# Designing an antibody Fv against a Rhizobiaceae helix-turn-helix domain-containing protein

Target, possibly one domain of the protein: MSAIAHIRKNIFVANQDEFASIAGVTQPTVSRWERGAGETMTLEQMARIRAEAEARGIVWNDRWFFEPPVTEAAQ

Starting heavy (HC) and light (LC) chains, each numbered sequentially: VH: QVKLQQSGAEFVKAGASVKLSCKTSGYIFTRRFIHWVKQSPGQGLEWIGEINPRLGTINYNQKFKGKATLTVDKSSSTAYMHLNSLTSEDSAVYYCTSIGFDHSSWGQGTTVTVSS VL: DIELTQSPLSLPVSLGDQASISCTSSQSLRFGKGINFLHWYLQKPGQSPKLLIYTASNRASGVPDRFSGSGSGTDFTLKISRVEAADLGIYFCSQSFGPSVTFGGGTKLEIK

The predicted pose of the binder on its target:
């Protein structure tokens, strides 16, 4: 699963249309990101996604744009 | 305004343990990862790890796995780092930080001095 | 881990000089076509590090335009066009691209 698909599906639990609105793009752009073009995101788009996560009370780590979260328990 | 207030200096003997604290304010504690960074005297910076303050899950720098233990207390908006089995190699300034790709906020640092 | 190598380790200058600091990464820090997750910090004596430059070339809030960053992939440069007394301290590069955050060894900017 791509990093951006993980953000959409598991962190936001959003469909592609909703996630497109969050990032300030179109649904086809989200689809392209998830098929391997995620490295075309701009800093502005990344900042919009982070701001919405914070508004929803979702903890955020900027590393998630490059790498899906590790689901290990605290040790 | 984001603030990270760290606990005071520690003077401890080799073999002992210490627990450092980092109290945050100016943002909602459960929204941002807390990182810990070591700065040895006259040396560079080493990232120790990061903790998810909501879930308590941790990503350690492998070098510090077993040496450092990160925890949080959500009710007091405070992060903690426990260092065990201290040696002179652990004498350093320790920072807690909130780091993003376009911002960072650092505590003032806590000096740990380990004597034999 | 992604290793960062800074040079020089010590950079003596006179006030008003230009200064240039290099950071080389063991792996590319480039995300896509234009974003490099390489950052520069200044630690003044007795203070915590403060962010100067993020993503190779963007000045953080309040940072004067005499500071500039450049580079891409593995090779990055911080330049100070006219060094002032307030610029003295230790400069670190840092990367946030890999699974662990890492820092360069530091460059001490000091008066001759």
């Amino acid at each position: 699963m791509s990093a951006i698909a993980h953000i959409r599906k598991n962190i936001f639990v959003a469909n592609q249309d909703e996630f497109a609105s969050i990032a300030g793009v179109t649904q086809p752009t989200v689809s392209r990101w998830e098929r391997g073009a995620g490295e075309t995101m701009t800093l502005e788009q990344m900042a919009r996604i982070r701001a919405e996560a914070e508004a929803r009370g979702i903890v955020w780590n900027d590393r998630w744009f490059f790498e899906p979260p590790v689901t290990e328990a605290a040790q | 305004q984001v603030k990270l207030q760290q606990s005071g200096a520690e003077f401890v003997k080799a073999g002992a343990s210490v627990k450092l604290s980092c109290k945050t304010s100016g943002y909602i504690f459960t929204r941002r990862f807390i990182h810990w960074v070591k700065q040895s005297p006259g040396q560079g910076l080493e990232w120790i790890g990061e903790i998810n303050p909501r879930l308590g899950t941790i990503n350690y720098n492998q070098k510090f796995k077993g040496k450092a233990t990160l925890t949080v207390d959500k009710s007091s908006s405070t992060a903690y780092m426990h260092l065990n089995s201290l040696t002179s190699e652990d004498s350093a300034v320790y920072y807690c930080t909130s780091i993003g790709f376009d911002h960072s906020s650092w505590g003032q640092g806590t000096t740990v001095t380990v004597s034999s | 881990d992604i290793e960062l190598t800074q040079s020089p380790l010590s950079l003596p200058v006179s006030l008003g000089d230009q200064a240039s600091i290099s950071c080389t990464s063991s792996q590319s820090l480039r995300f896509g076509k234009g974003i490099n997750f390489l950052h520069w910090y200044l630690q003044k004596p007795g203070q915590s590090p403060k962010l100067l430059i993020y993503t190779a070339s963007n000045r953080a809030s309040g940072v004067p335009d005499r500071f500039s960053g450049s580079g891409s992939g593995t090779d990055f440069t911080l330049k100070i066009s006219r060094v002032e007394a307030a610029d003295l301290g230790i400069y670190f590069c840092s990367q946030s691209f890999g699974p662990s955050v890492t820092f360069g060894g530091g460059t001490k900017l000091e008066i001759k």

All structures, and all verdicts on whether binding rises, falls or holds, are computed rather than measured.

## Variant 1

Problem: Can you tell me whether LC G32S with LC P99A affects binding?

Solution: It seems to: predicted binding weakens. G32 only grazes target E39, whereas serine packs against it and hydrogen-bonds to its backbone. A99 adds a backbone hydrogen bond to target R63. These gains leave the decline unexplained, and the starting design remains the baseline.

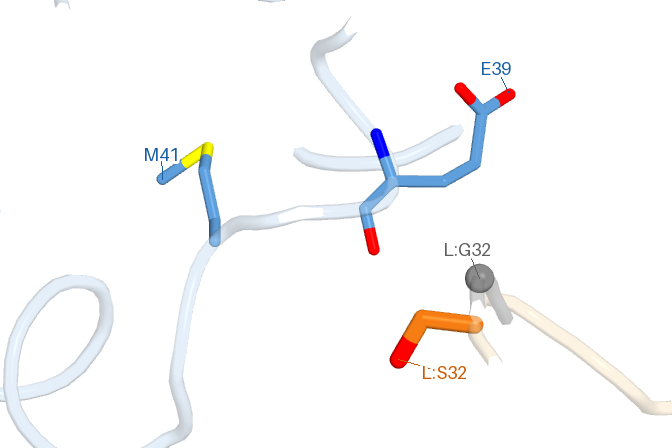
LC G32S near target E39 and M41, with the old side chain gray, the new one orange and target residues blue. Only one of the repeated predictions is pictured each time, with dashes for its possible hydrogen bonds; only those that persist from model to model count as bonds in the text.

## Variant 2

Problem: If we swap in HC D102E and LC F37L, does the binder hold on differently?

Solution: Yes, it is predicted to lose hold badly. In the baseline, D102 forms a salt bridge with target R50, and F37 rests against target F66. The variant cannot be placed reliably, so neither the longer acid nor the smaller hydrophobe can be singled out.

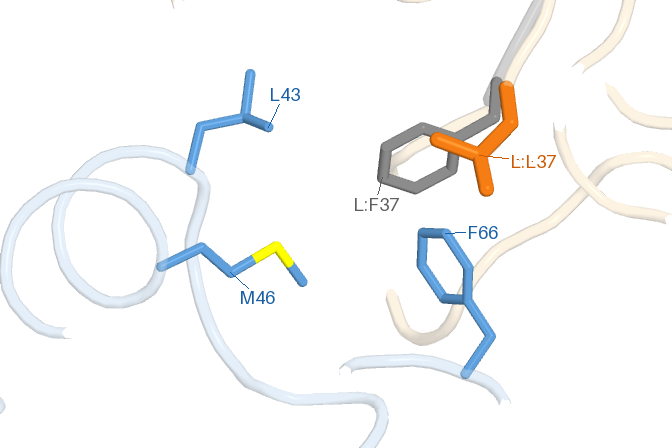
LC F37L, overlaid on the baseline pose, with target L43, M46 and F66.

## Variant 3

Problem: What consequence do HC P53I and LC F31W have?

Solution: Predicted binding becomes much weaker. P53 ordinarily touches target V59, while F31 lies against target E39, M46 and F66. No trustworthy pose emerges. Tryptophan may be too bulky, or the HC loop may need proline's rigidity.

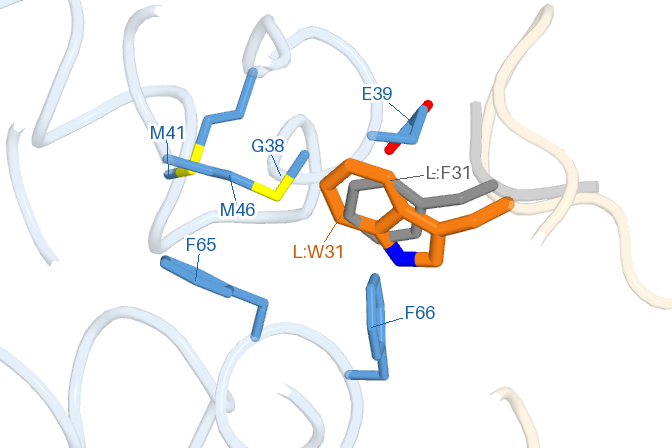
LC F31W with target E39, M41, M46 and F66.

## Variant 4

Problem: Is HC R32N with LC F31I an upgrade?

Solution: No, a large predicted downgrade, with no dependable pose. Neutral asparagine cannot reproduce R32's salt bridge to target E54, and isoleucine lacks the flat ring that meets target M46 and F66. Either loss could matter.

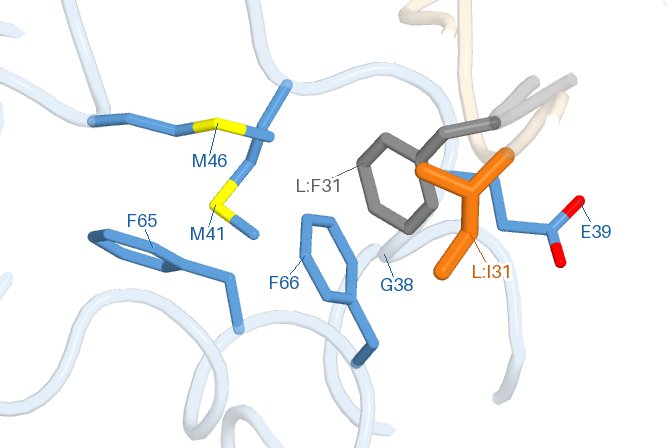
LC F31I, overlaid on the baseline pose, with target E39, M46 and F66.

## Variant 5

Problem: Do HC T57R and LC S100N affect binding?

Solution: They seem to: predicted binding weakens. T57 merely brushes target E72, and S100 brushes target R63. Such faint contacts explain little, and the variant's placement is too uncertain to reveal more.

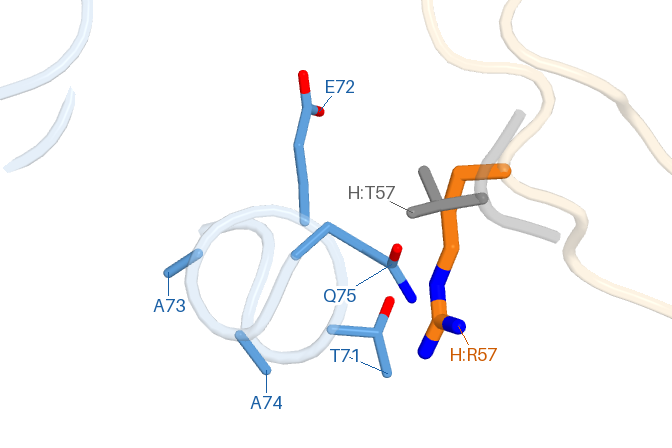
HC T57R beside target E72, A73 and A74.

## Variant 6

Problem: If we swap in LC S96Y, G98K and P99A, does the grip change?

Solution: Yes, the binder is predicted to hold on better, and this becomes the baseline. Position 96 trades a faint contact with target F66 for one with R63. The backbone hydrogen bond to target R63 passes from position 98 to A99, which also bonds to target E67. Unlike proline, alanine has a backbone NH to donate, and K98 brings positive charge near that glutamate. LC F37 also gains target L43 and M46. Since P99A appeared in the weaker variant 1, the combination probably matters.

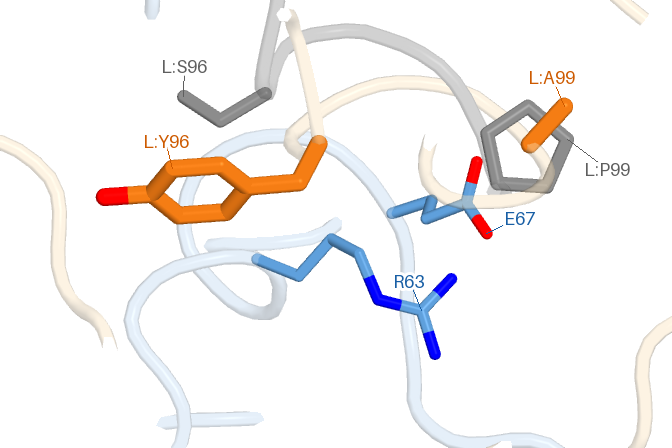
LC P99A and S96Y with target R63 and E67.

## Variant 7

Problem: What do LC F31K and T55W do to binding?

Solution: Predicted binding becomes much weaker. K31 gives up the ring's packing for a hydrogen bond to target F66's backbone. W55 extends threonine's contact with target L43 to M46 and F66, but LC I35 and F37 both lose L43. A charged side chain probably suits this greasy patch poorly, and tryptophan may displace its neighbors.

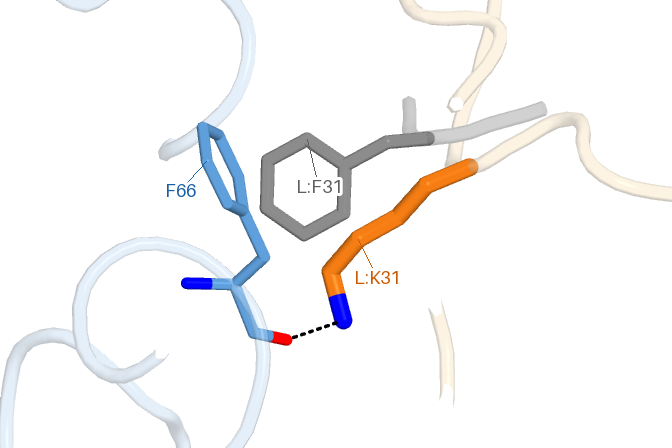
LC F31K near target F66, with the baseline binder overlaid on the new pose.

## Variant 8

Problem: Is LC G32H with LC A99N an upgrade?

Solution: No, a predicted downgrade. H32 leans on target T40 rather than grazing E39, and LC F31 loses E39 too. N99 keeps the backbone bond to target E67 but drops the one to R63. The larger side chains may unsettle these loops.

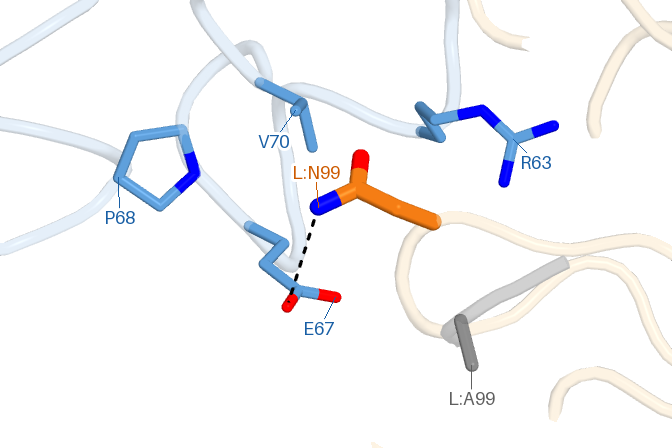
LC A99N with target R63 and E67.

## Variant 9

Problem: Can you tell me whether HC G56P with HC I58L affects binding?

Solution: It doesn't appear to: the prediction is about level, so the baseline stays. G56 has no lasting contact and I58 only skims target E72, whereas P56 makes a backbone hydrogen bond with target A74 and L58 packs against it. HC Y27 also bonds to target E54. The target's tail may be too mobile to reward contact.

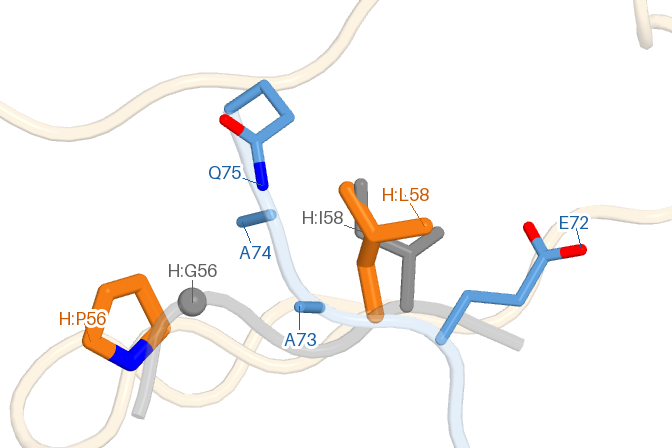
HC I58L and G56P beside target E72, A73 and A74.

## Variant 10

Problem: With LC F37I and S100P, does the binder hold on differently?

Solution: Yes, it is predicted to hold on better, and both swaps join the baseline. I37 keeps target F66 but releases L43 and M46, while HC F101 gains target A47. LC T55 loses target L43, and LC A99 its bond to R63. Position 100 has no persistent contact before or after. The contacts alone don't explain the improvement, though proline may stiffen the loop.

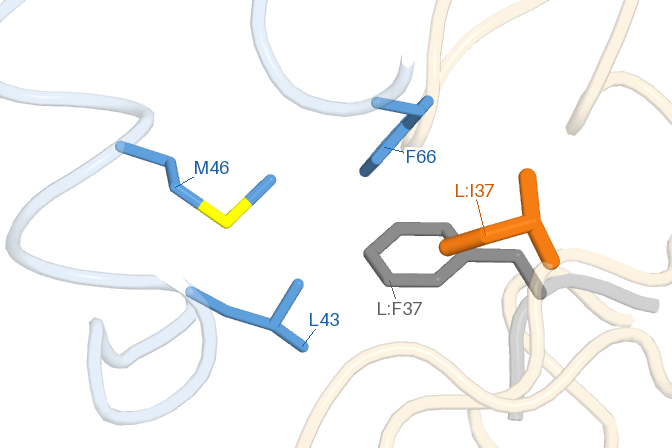
LC F37I with target L43, M46 and F66.

## Variant 11

Problem: What follows from HC T57S, LC F31L and LC Y96P?

Solution: Predicted binding becomes much weaker. L31 retains target M46 and F66 but loses E39 and M41. In this baseline, Y96 hydrogen-bonds to target N61 and packs against D62 and R63, whereas proline only skims R63. S57 loses a marginal touch on target E72, and LC A99 its bond to target E67. Removing two aromatic rings is the likeliest cost.

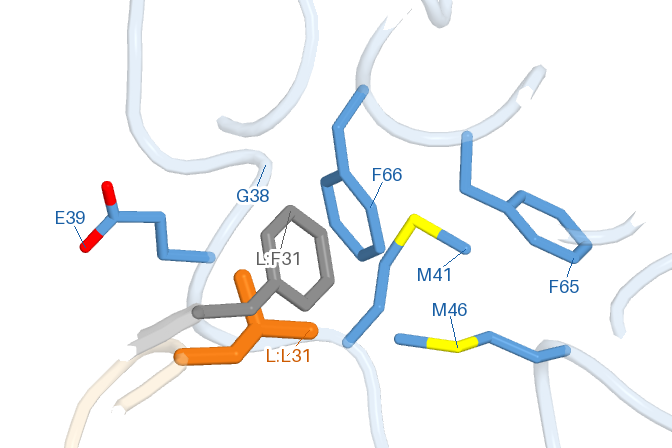
LC F31L with target E39, M41, M46 and F66.

## Variant 12

Problem: Is HC R31Y with HC F101N an upgrade?

Solution: No, a steep predicted downgrade, without a credible pose. The baseline's R31 touches target E54 and G57 and hydrogen-bonds to the backbones of E54 and W60. F101 nestles among target L43, M46, A47, R50, D62, F65 and F66. Small, polar asparagine probably cannot fill that largely hydrophobic site, though losing the arginine may also contribute.

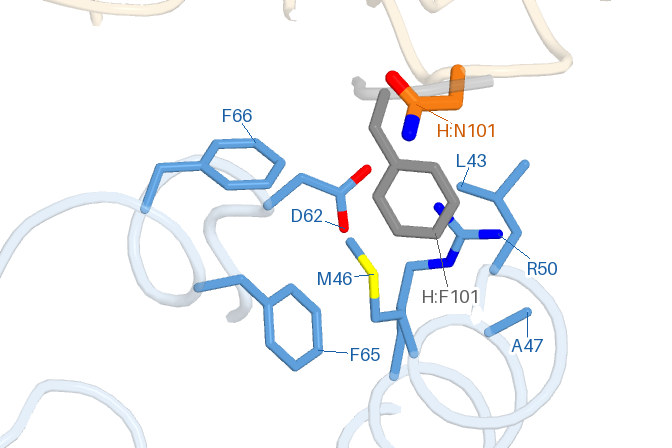
HC F101N, overlaid on the baseline pose, with target L43, M46, R50, F65 and F66.

## Variant 13

Problem: Do HC F33V, HC G100L and LC A99P affect binding?

Solution: They seem to: predicted binding weakens. F33 spans target V59, W60, N61 and W64, but valine reaches only N61. L100 adds packing on target R50 and D62, while HC F101 loses R50, suggesting competition for space. P99 touches target R63 but forfeits the backbone bond to E67.

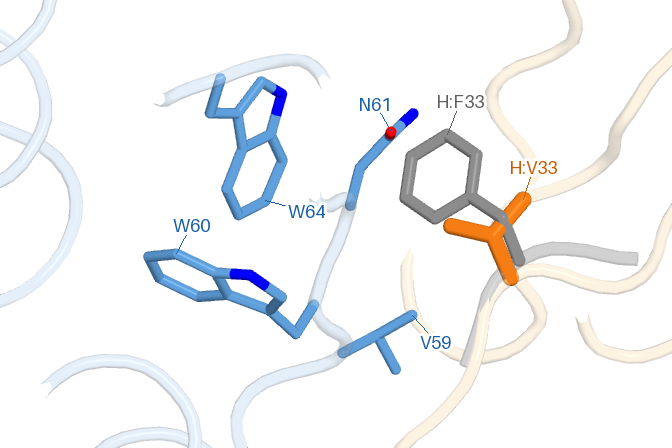
HC F33V with target V59, W60, N61 and W64.

## Variant 14

Problem: If we swap in HC T30N and LC G32S, does the grip change?

Solution: Yes, the binder is predicted to hold on better, giving a new baseline. N30, like threonine, only brushes target V59. S32 now packs against target E39 and hydrogen-bonds to M41's backbone. LC F31 loses target E39, but LC R30 forms a salt bridge with it, and LC Y96 gains target F66. G32S also featured in the weaker variant 1, so its value may depend on the surrounding residues.

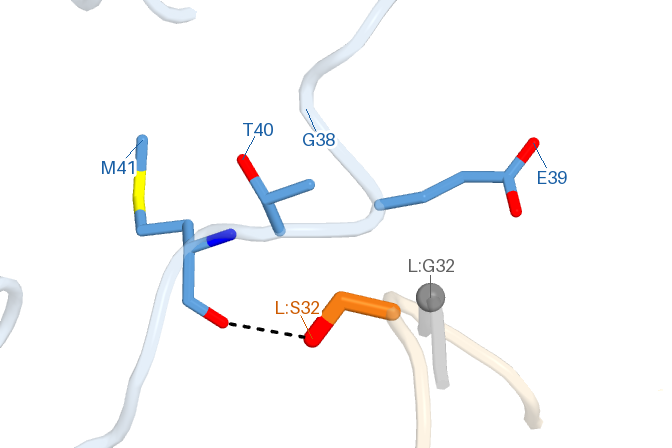
LC G32S with target E39, T40 and M41.

## Variant 15

Problem: What consequence do HC T57L, LC I35K and LC I37M have?

Solution: Predicted binding becomes weaker. L57 stays marginal on the target's tail, and M37 keeps target F66. K35 retains target L43 and trades T42 for hydrogen bonds to the backbones of E39 and M41. However, LC R30's salt bridge disappears, and LC F31 loses target M41 and M46. The new bonds apparently fail to compensate.

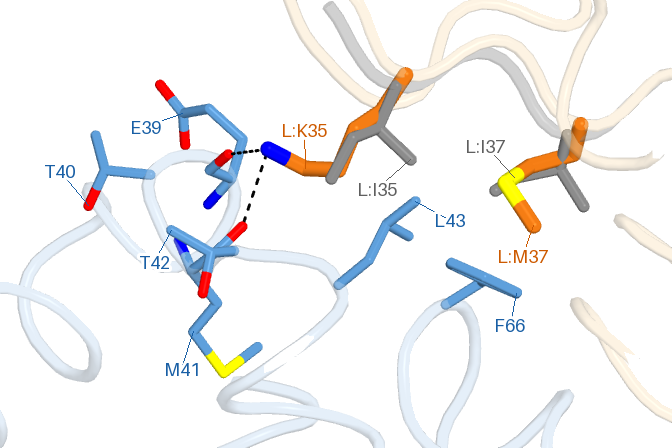
LC I35K and I37M with target E39, M41, L43 and F66.

## Variant 16

Problem: Is HC I58V with LC Y96S an upgrade?

Solution: No, a large predicted downgrade. V58 loses only faint contacts with the target's tail, but S96 loses tyrosine's packing against target D62, R63 and F66. The pose shifts, separating HC F101 from target F65, LC R30 from E39 and LC F31 from M41. Tyrosine plausibly braces the interface, although it is never changed alone.

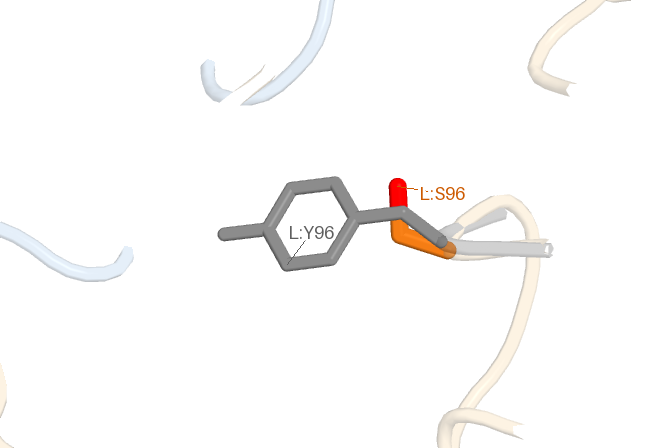
LC Y96S, with the baseline binder overlaid on the new pose.

## What this target wants from a binder

The best design is variant 14, predicted to bind far better than the start and with a confidently modelled interface. It carries HC T30N and LC G32S, F37I, S96Y, G98K, P99A and S100P.

Final sequences: VH: QVKLQQSGAEFVKAGASVKLSCKTSGYIFNRRFIHWVKQSPGQGLEWIGEINPRLGTINYNQKFKGKATLTVDKSSSTAYMHLNSLTSEDSAVYYCTSIGFDHSSWGQGTTVTVSS VL: DIELTQSPLSLPVSLGDQASISCTSSQSLRFSKGINILHWYLQKPGQSPKLLIYTASNRASGVPDRFSGSGSGTDFTLKISRVEAADLGIYFCSQYFKAPVTFGGGTKLEIK

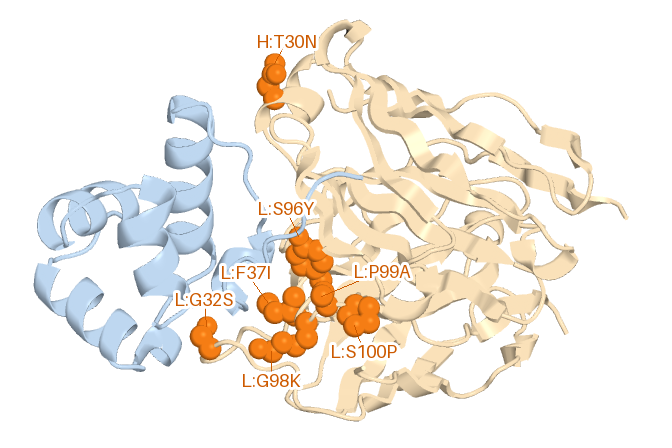
The final complex, with the target pale blue, the binder pale orange and changed side chains as orange spheres.

The predictions favor an aromatic core, though every swap is tested alongside others. HC F101 and LC F31 cover the hydrophobic surface around target M46 and F65, helped by LC I35 on target L43 and LC I37 and F97 on F66. HC F33 spans target V59, W60, N61 and W64, and LC Y96 lies against target D62, R63 and F66.

Around that core, they favor complementary charges: HC R32 with target E54, HC E50 with R63, HC D102 with R50, and LC R30 with E39. Small residues fit LC 32 and 99, where serine reaches target M41's backbone and alanine's backbone bonds to target E67.

They argue against replacing LC F31, shrinking HC F33, HC F101 or LC Y96, and trading hydrophobic packing for lysine hydrogen bonds. Extra contacts with the target's tail bring no predicted benefit.